Variants of a minibinder against an ArsR family regulator

The target was a DNA-binding transcriptional regulator of the ArsR family.

Target sequence: MKRKPRNQELLALEEKAEEASRLLTAMGNPKRLLVLCNMLDGEKSVGELADIAGLSSAALSQHLGKMRALSLIKPRRDGQTIYYSIASREVRSVLETLYRLFCAPE

Starting binder sequence: MSLSEEQRRKIRRAAEEAAAALERGDWAGVGEIWGRMLFEVAPSEEEWEPIVDEFIRFLFEALRELRRAAQ

Folding the sequences together gives this model.
Amino acid sequence: MKRKPRNQELLALEEKAEEASRLLTAMGNPKRLLVLCNMLDGEKSVGELADIAGLSSAALSQHLGKMRALSLIKPRRDGQTIYYSIASREVRSVLETLYRLFCAPE
Amino acid sequence: MSLSEEQRRKIRRAAEEAAAALERGDWAGVGEIWGRMLFEVAPSEEEWEPIVDEFIRFLFEALRELRRAAQ
């Protein structure tokens, strides 16, 4: 006799798809990907990230807000300066792979 | 921006592979498949968004099919 809760299977599938969607959508912008790649070796200040991305502070804040809301990055406040670093092991794993493909010397 | 049928086929194939990797919990594999798909399909960085959107749609479809087949 088979008893399998259909709703649990649908929820598990949806949770994985939503997690992947959030991650890939956040990384699916060249500026956001560049910003994330430059945090692989350590945290960066907002000013450093703006310079790296070639963005105004306002434009960068929009990208950081999206990535923070998705739990991809985490802030650390030091006085008047905010630093960001990669928040999740899954994000780091994907990002190290993408770094190899897009950013590493050949 | 509209995608060609060839682009859509490549995106769908990549999404199917990524769904299988995601089912296994292979996040590095998901990244590899997604990144290589962008190299193959995107003519420029400006066109990433519609490609990513289409990939996500195909990914949801593929995950549903995998769960269905596993029953």

All structures and binding outcomes described here were computed predictions, and none was measured in an experiment.

The first variant carried the binder mutations E23A+W34F. Glu23, in helix 1, grazed the target's Lys16, while Trp34, in helix 2, lay against target residues Leu24, Met27, Gly28 and Leu98. The pair was predicted to boost binding greatly and became the current lead. Phe34 kept those contacts except Met27, and Ala23 brushed the target's Leu13. The binder's Gly31 and Glu32 gained backbone hydrogen bonds to target Thr97, and its Arg67 formed a salt bridge with target Glu14. Smaller side chains may have let the helices settle closer, though neither mutation could be credited alone.

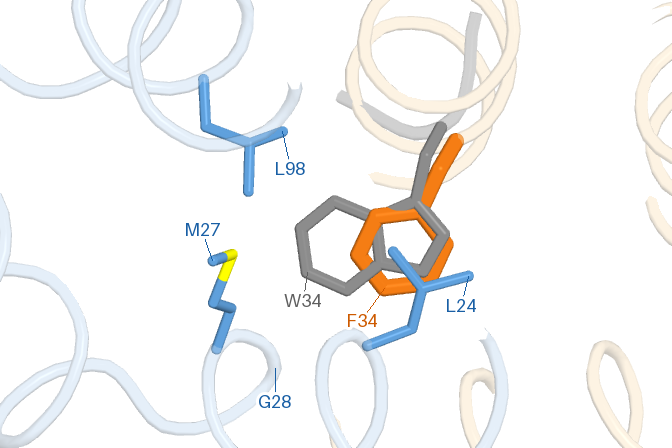
W34F, with the old side chain in gray, the new one in orange, and target residues Leu24, Met27, Gly28 and Leu98 in blue. These views use one predicted model apiece and draw its polar contacts as dashes; the description keeps to bonds found in a majority of the models.

R67F replaced the helix 3 arginine that touched the target's Leu10 and paired with its Glu14. Computed binding went down. The phenylalanine reached target Leu10 and Leu13, but the added nonpolar contact apparently did not repay the lost salt bridge.

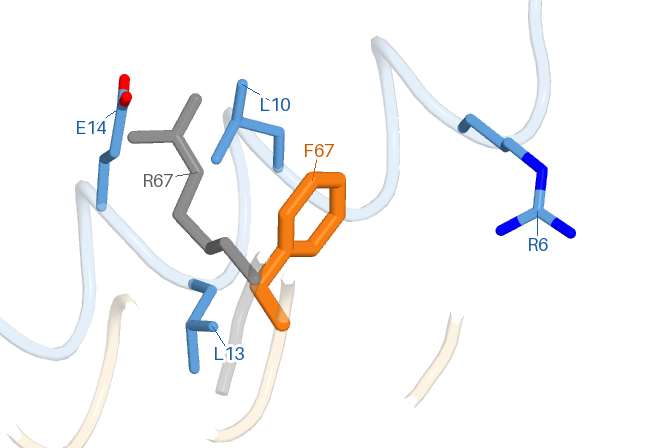
R67F beside target residues Arg6, Leu10, Leu13 and Glu14.

In helix 2, F39L changed a ring that rested on the target's Phe102. This mutation was predicted to boost binding and was carried forward. Leu39 met both Leu101 and Phe102 of the target, although binder Glu32 stopped packing against target Thr97. A branched aliphatic side chain probably fitted this hydrophobic pair better than a flat ring.

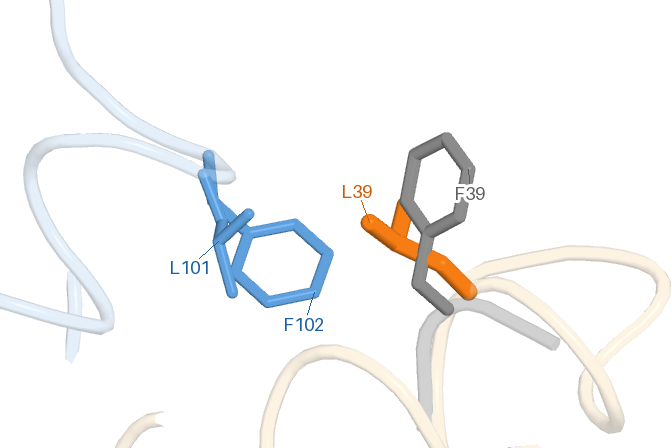
F39L with target residues Leu101 and Phe102.

The binder's neighboring Leu38 also leaned on target Phe102, and L38F made it aromatic. Computed binding went down sharply. Phe38 kept that partner and binder Val52 reached target Leu24, but both backbone hydrogen bonds to target Thr97 vanished, and binder Phe34 left target Gly28. The bulkier ring may have wedged helix 2 out of position.

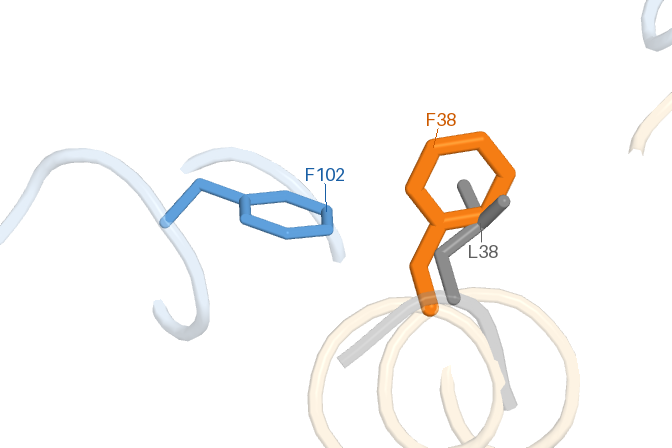
L38F next to the target's Phe102.

E45M removed the charge from a helix 3 residue lying against the target's Pro30. Predicted binding was essentially unchanged, so the current lead kept Glu45. Methionine touched target Phe102 as well as Pro30, which suggested that extra contact at this end of the interface was worth little.

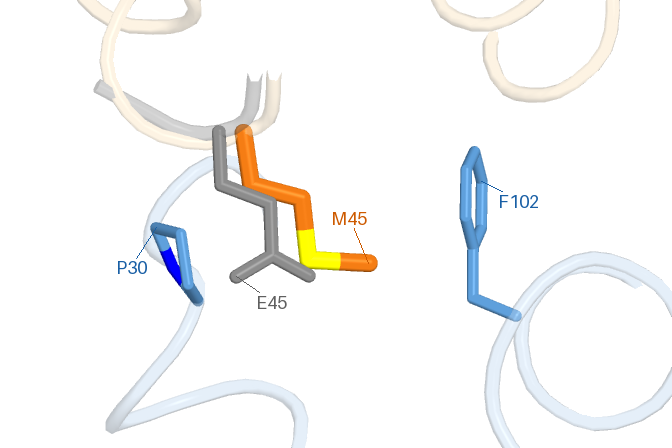
E45M with target residues Pro30 and Phe102.

L59A shortened a helix 3 leucine that only skimmed the target's Ala20 and Leu24. The mutation was predicted to diminish binding. Ala59 had no stable contact with the target, and binder Arg67 came away from target Leu10. Leucine may have supported the surrounding interface residues despite making little direct contact itself.

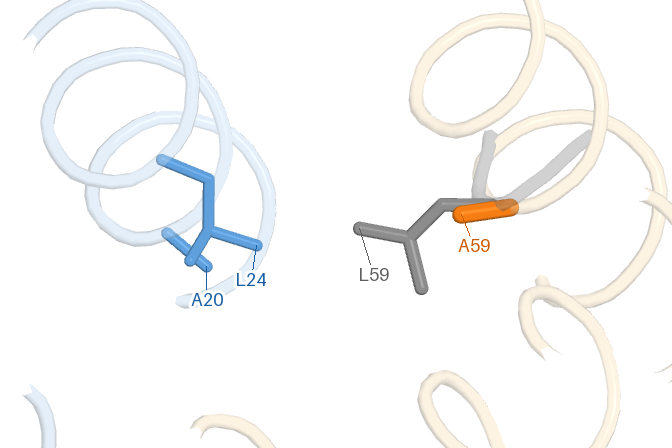
L59A near target residues Ala20 and Leu24.

Near the end of helix 3, A70E altered an alanine that sat against the target's Pro5. Computed binding went down. The new glutamate lay close to target Glu9, making repulsion between the negative charges a likely cause.

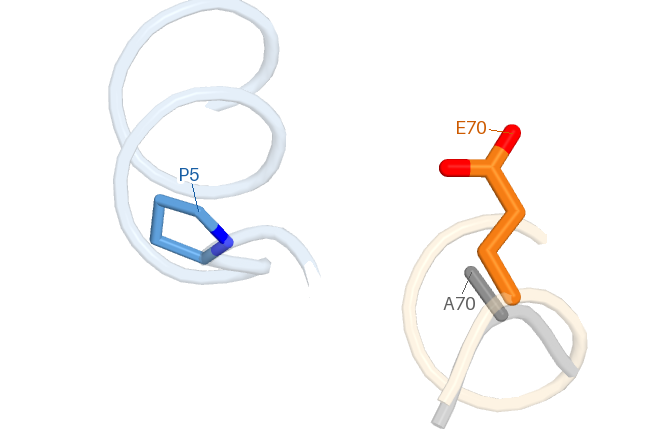
A70E beside the target's Pro5.

The variant A28L+I56L changed two helices. Ala28, in helix 2, lightly touched the target's Ser93 and Thr97, and Ile56, in helix 3, pressed against its Ser21 and Leu24. Together the mutations were predicted to diminish binding severely. Leu28 made fuller contact with Ser93 and Thr97, while Leu56 retained both partners. These contacts did not explain the loss, and this variant alone could not assign it to either mutation.

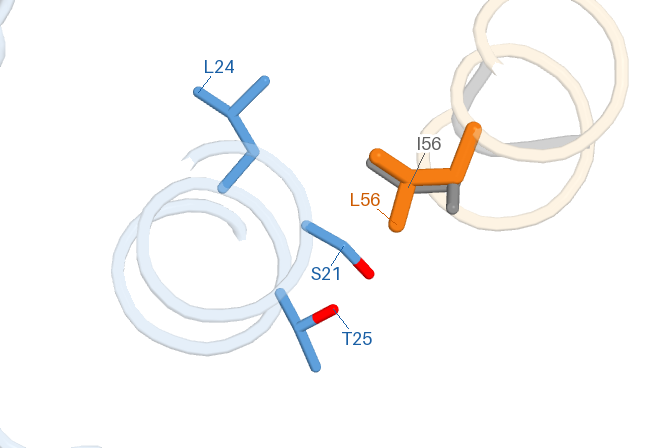
I56L with target residues Ser21, Leu24 and Thr25.

G31I added a side chain in helix 2, where the glycine backbone was hydrogen bonded to the target's Thr97. Computed binding fell steeply. Ile31 touched target Val94, Thr97 and Leu98, but both backbone bonds to Thr97 were lost. Binder Leu22 also left target Ala20, and binder Trp27 left target Glu90. Glycine, having no side chain, probably allowed a close approach that isoleucine blocked.

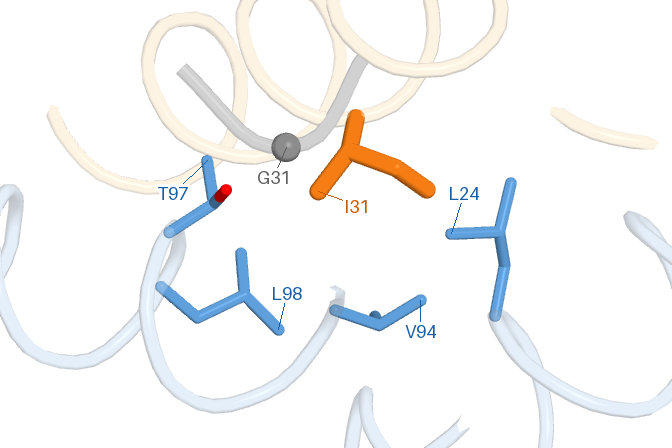
G31I among target residues Leu24, Val94, Thr97 and Leu98.

In V30I+E45F, the mutations fell on a helix 2 valine that grazed the target's Leu24 and on the helix 3 glutamate beside its Pro30. The combination was predicted to diminish binding. Ile30 engaged Leu24 more fully, Phe45 stayed on Pro30, and binder Leu22 gained target Leu13 and Ala17. The contacts offered no clear reason for the decline, and the two mutations were not tested separately.

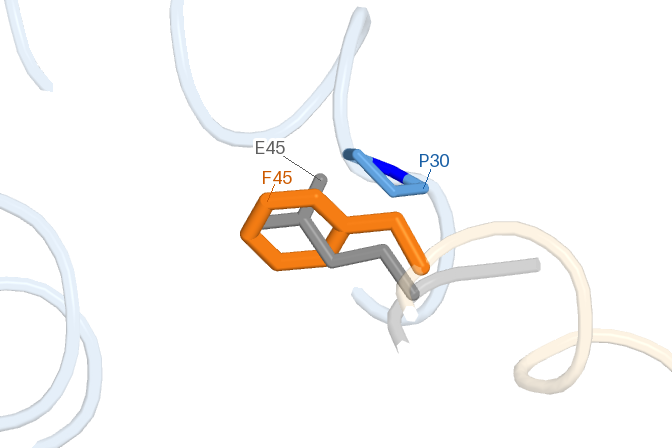
E45F next to the target's Pro30.

F34Q+A70V replaced the binder ring that lay on target Leu24, Gly28 and Leu98, along with the alanine at target Pro5. Computed binding went down by a wide margin. Gln34 touched Leu24 and hydrogen bonded to its backbone but lost the other partners, and Val70 made no lasting contact. A polar amide in a hydrophobic patch was plausibly costly, though the loss at Pro5 may also have contributed.

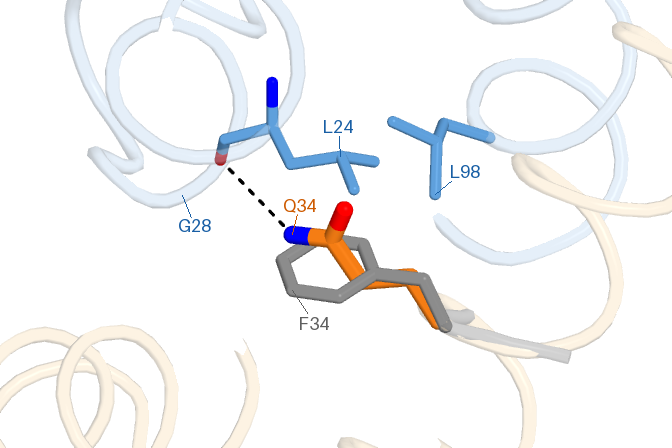
F34Q with target residues Leu24, Gly28 and Leu98.

L38E put an acid in place of the helix 2 leucine on the target's Phe102. It was predicted to diminish binding drastically. The binder could no longer be placed reliably on the target, so no new contacts could be described. The cost of burying a charge against a nonpolar ring was a likely explanation.

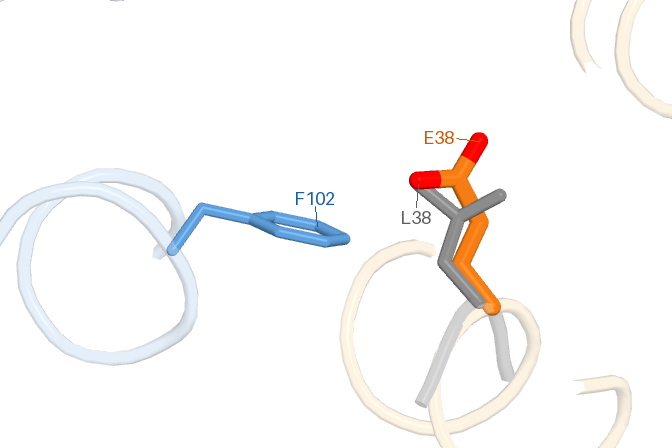
L38E and the target's Phe102.

A28P introduced proline early in helix 2, where alanine made glancing contact with target Ser93 and Thr97. A large drop in computed binding followed. Pro28 touched the same residues just as lightly, but the backbone bonds from binder Gly31 and Glu32 to Thr97 disappeared. Proline restricts the backbone and lacks an amide hydrogen, so it may have distorted the turn that presented those bonds.

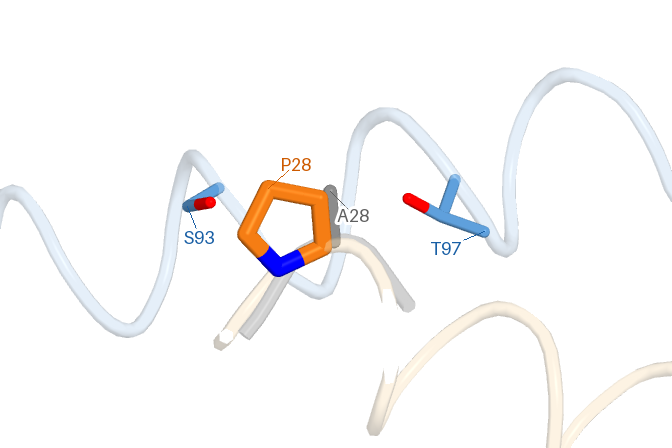
A28P near target residues Ser93 and Thr97.

In helix 1, A23M lengthened a residue that brushed the target's Leu13 and Lys16. This was predicted to diminish binding greatly. Met23 made only faint contact with Lys16, a change too small to explain the result. The position may simply have suited a short side chain, consistent with the earlier variant that included E23A.

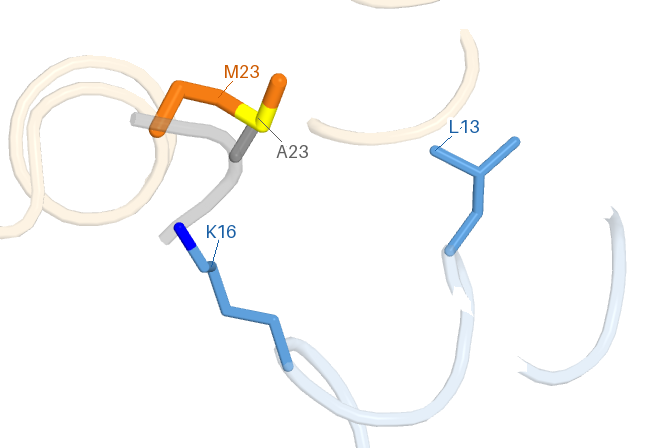
A23M beside target residues Leu13 and Lys16.

R36Y exchanged the helix 2 arginine lying along target Leu101 for an aromatic residue. Computed binding went down. Tyr36 still met Leu101, and binder Glu32 gained packing against target Thr97, so no lost contact accounted for the outcome. A flexible, charged side chain was perhaps easier to accommodate there.

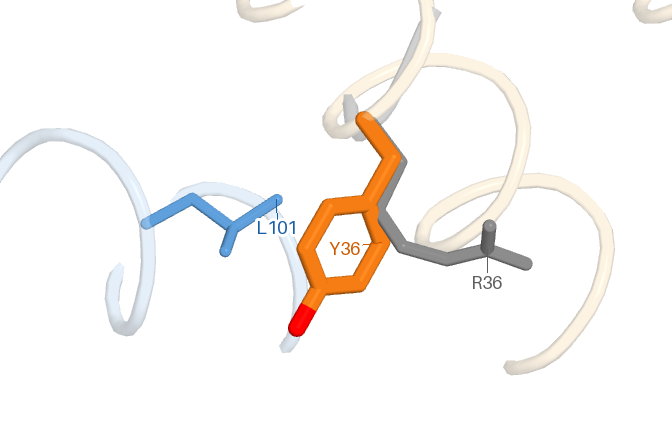
R36Y with the target's Leu101.

W48R replaced the helix 3 tryptophan that spanned the target's Gly28, Asn29, Pro30, Leu33 and Phe102. The mutation was predicted to diminish binding strongly. Arg48 retained only Phe102, the backbone bonds to target Thr97 were lost, and binder Phe34 left Gly28. The broad indole ring probably anchored this end of the interface in a way that a slender, charged chain could not.

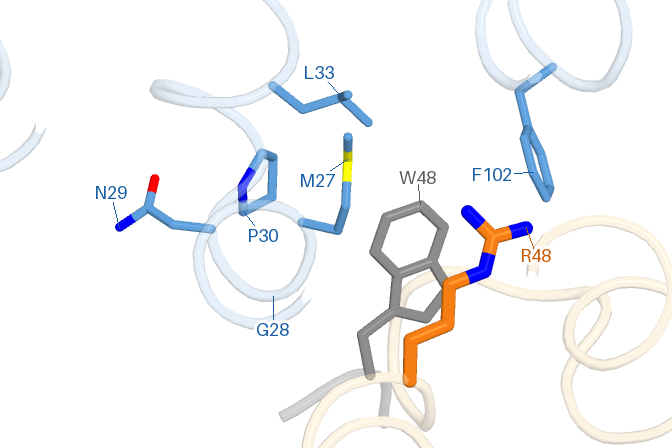
W48R among target residues Met27, Gly28, Asn29, Pro30, Leu33 and Phe102.

I56L was then made alone, at the helix 3 isoleucine touching target Ser21 and Leu24. Computed binding went down steeply. Leu56 held Leu24 but lost Ser21, and binder Phe34 parted from target Gly28. Since the two side chains are isomers, shape was the likely cause, with isoleucine's branch near the backbone fitting better. This mutation could have accounted for the loss with A28L+I56L, leaving the effect of A28L unknown.

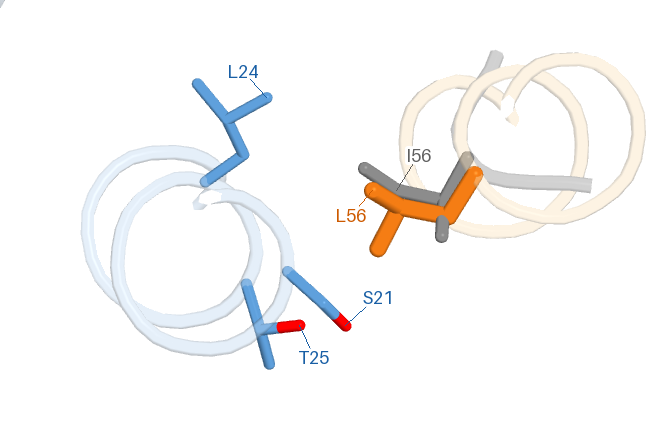
I56L beside target residues Ser21, Leu24 and Thr25.

F60H placed a smaller, polar ring in helix 3, where phenylalanine rested on the target's Ala17 and Ser21. Computed binding went up, and the variant became the current lead. His60 stayed against Ala17 and formed a hydrogen bond with Ser21. Histidine probably suited this mixed surface by preserving ring packing while giving the serine hydroxyl a partner.

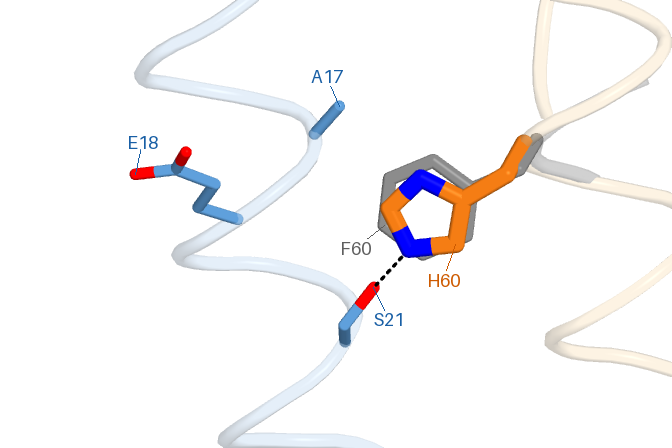
F60H with target residues Ala17, Glu18 and Ser21.

V52T swapped a methyl group for a hydroxyl on the helix 3 residue facing target Gly28. It was predicted to boost binding and was kept. Thr52 touched target Leu24 as well as Gly28, although binder Phe34 lost its Gly28 contact. A turn away, binder Glu49 gained a hydrogen bond to target Asn29 and a salt bridge with target Arg32. Threonine may have preserved valine's branched shape while shifting the local fit enough to allow these polar pairs.

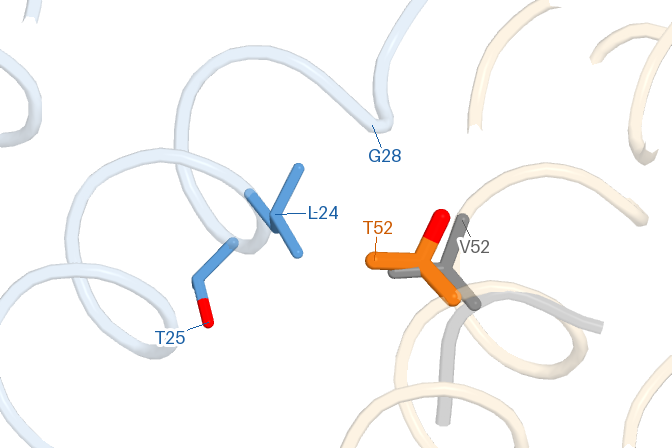
V52T near target residues Leu24, Thr25 and Gly28.

The best design overall carried E23A+W34F+F39L+V52T+F60H. Its computed binding was far better than that of the starting binder, and its interface was predicted with confidence.

Final binder sequence: MSLSEEQRRKIRRAAEEAAAALARGDWAGVGEIFGRMLLEVAPSEEEWEPITDEFIRFLHEALRELRRAAQ

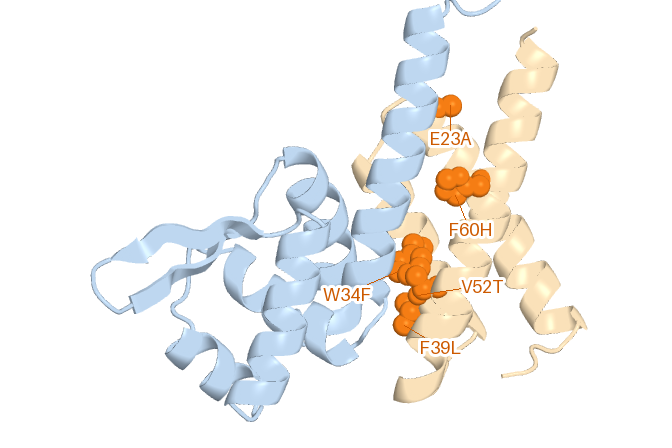
The whole final complex, with the target in pale blue, the binder in pale orange, and side chains that differ from the start as orange spheres.

Against this target, the predictions favored hydrophobic side chains of closely matched size and shape. The binder's Phe34 covered target Leu24 and Leu98, its Leu38 and Leu39 met target Phe102, its Trp48 spanned the patch around target Pro30, and its Ile56 fitted against target Ser21 and Leu24. Binder Leu22, Trp27, Phe55 and Leu63 also carried the interface but were never varied.

The predictions also favored close approach and matched polar groups. On the binder, this meant Gly31, whose backbone joined that of Glu32 in bonding to target Thr97, and alanines at positions 23, 28 and 70. It also meant His60 for target Ser21, Arg67 for target Glu14, and Thr52 near the binder's Glu49, which engaged target Asn29 and Arg32.

The binder changes that the predictions disfavored were added bulk at positions 23, 31 and 38, proline at 28, acids at 38 and 70, aromatic replacements for Arg36 and Arg67, arginine at 48, leucine at 56 and alanine at 59. Extra nonpolar contact alone seldom raised computed binding, and every variant seen to lose the backbone hydrogen bonds to target Thr97 was predicted to bind far less well.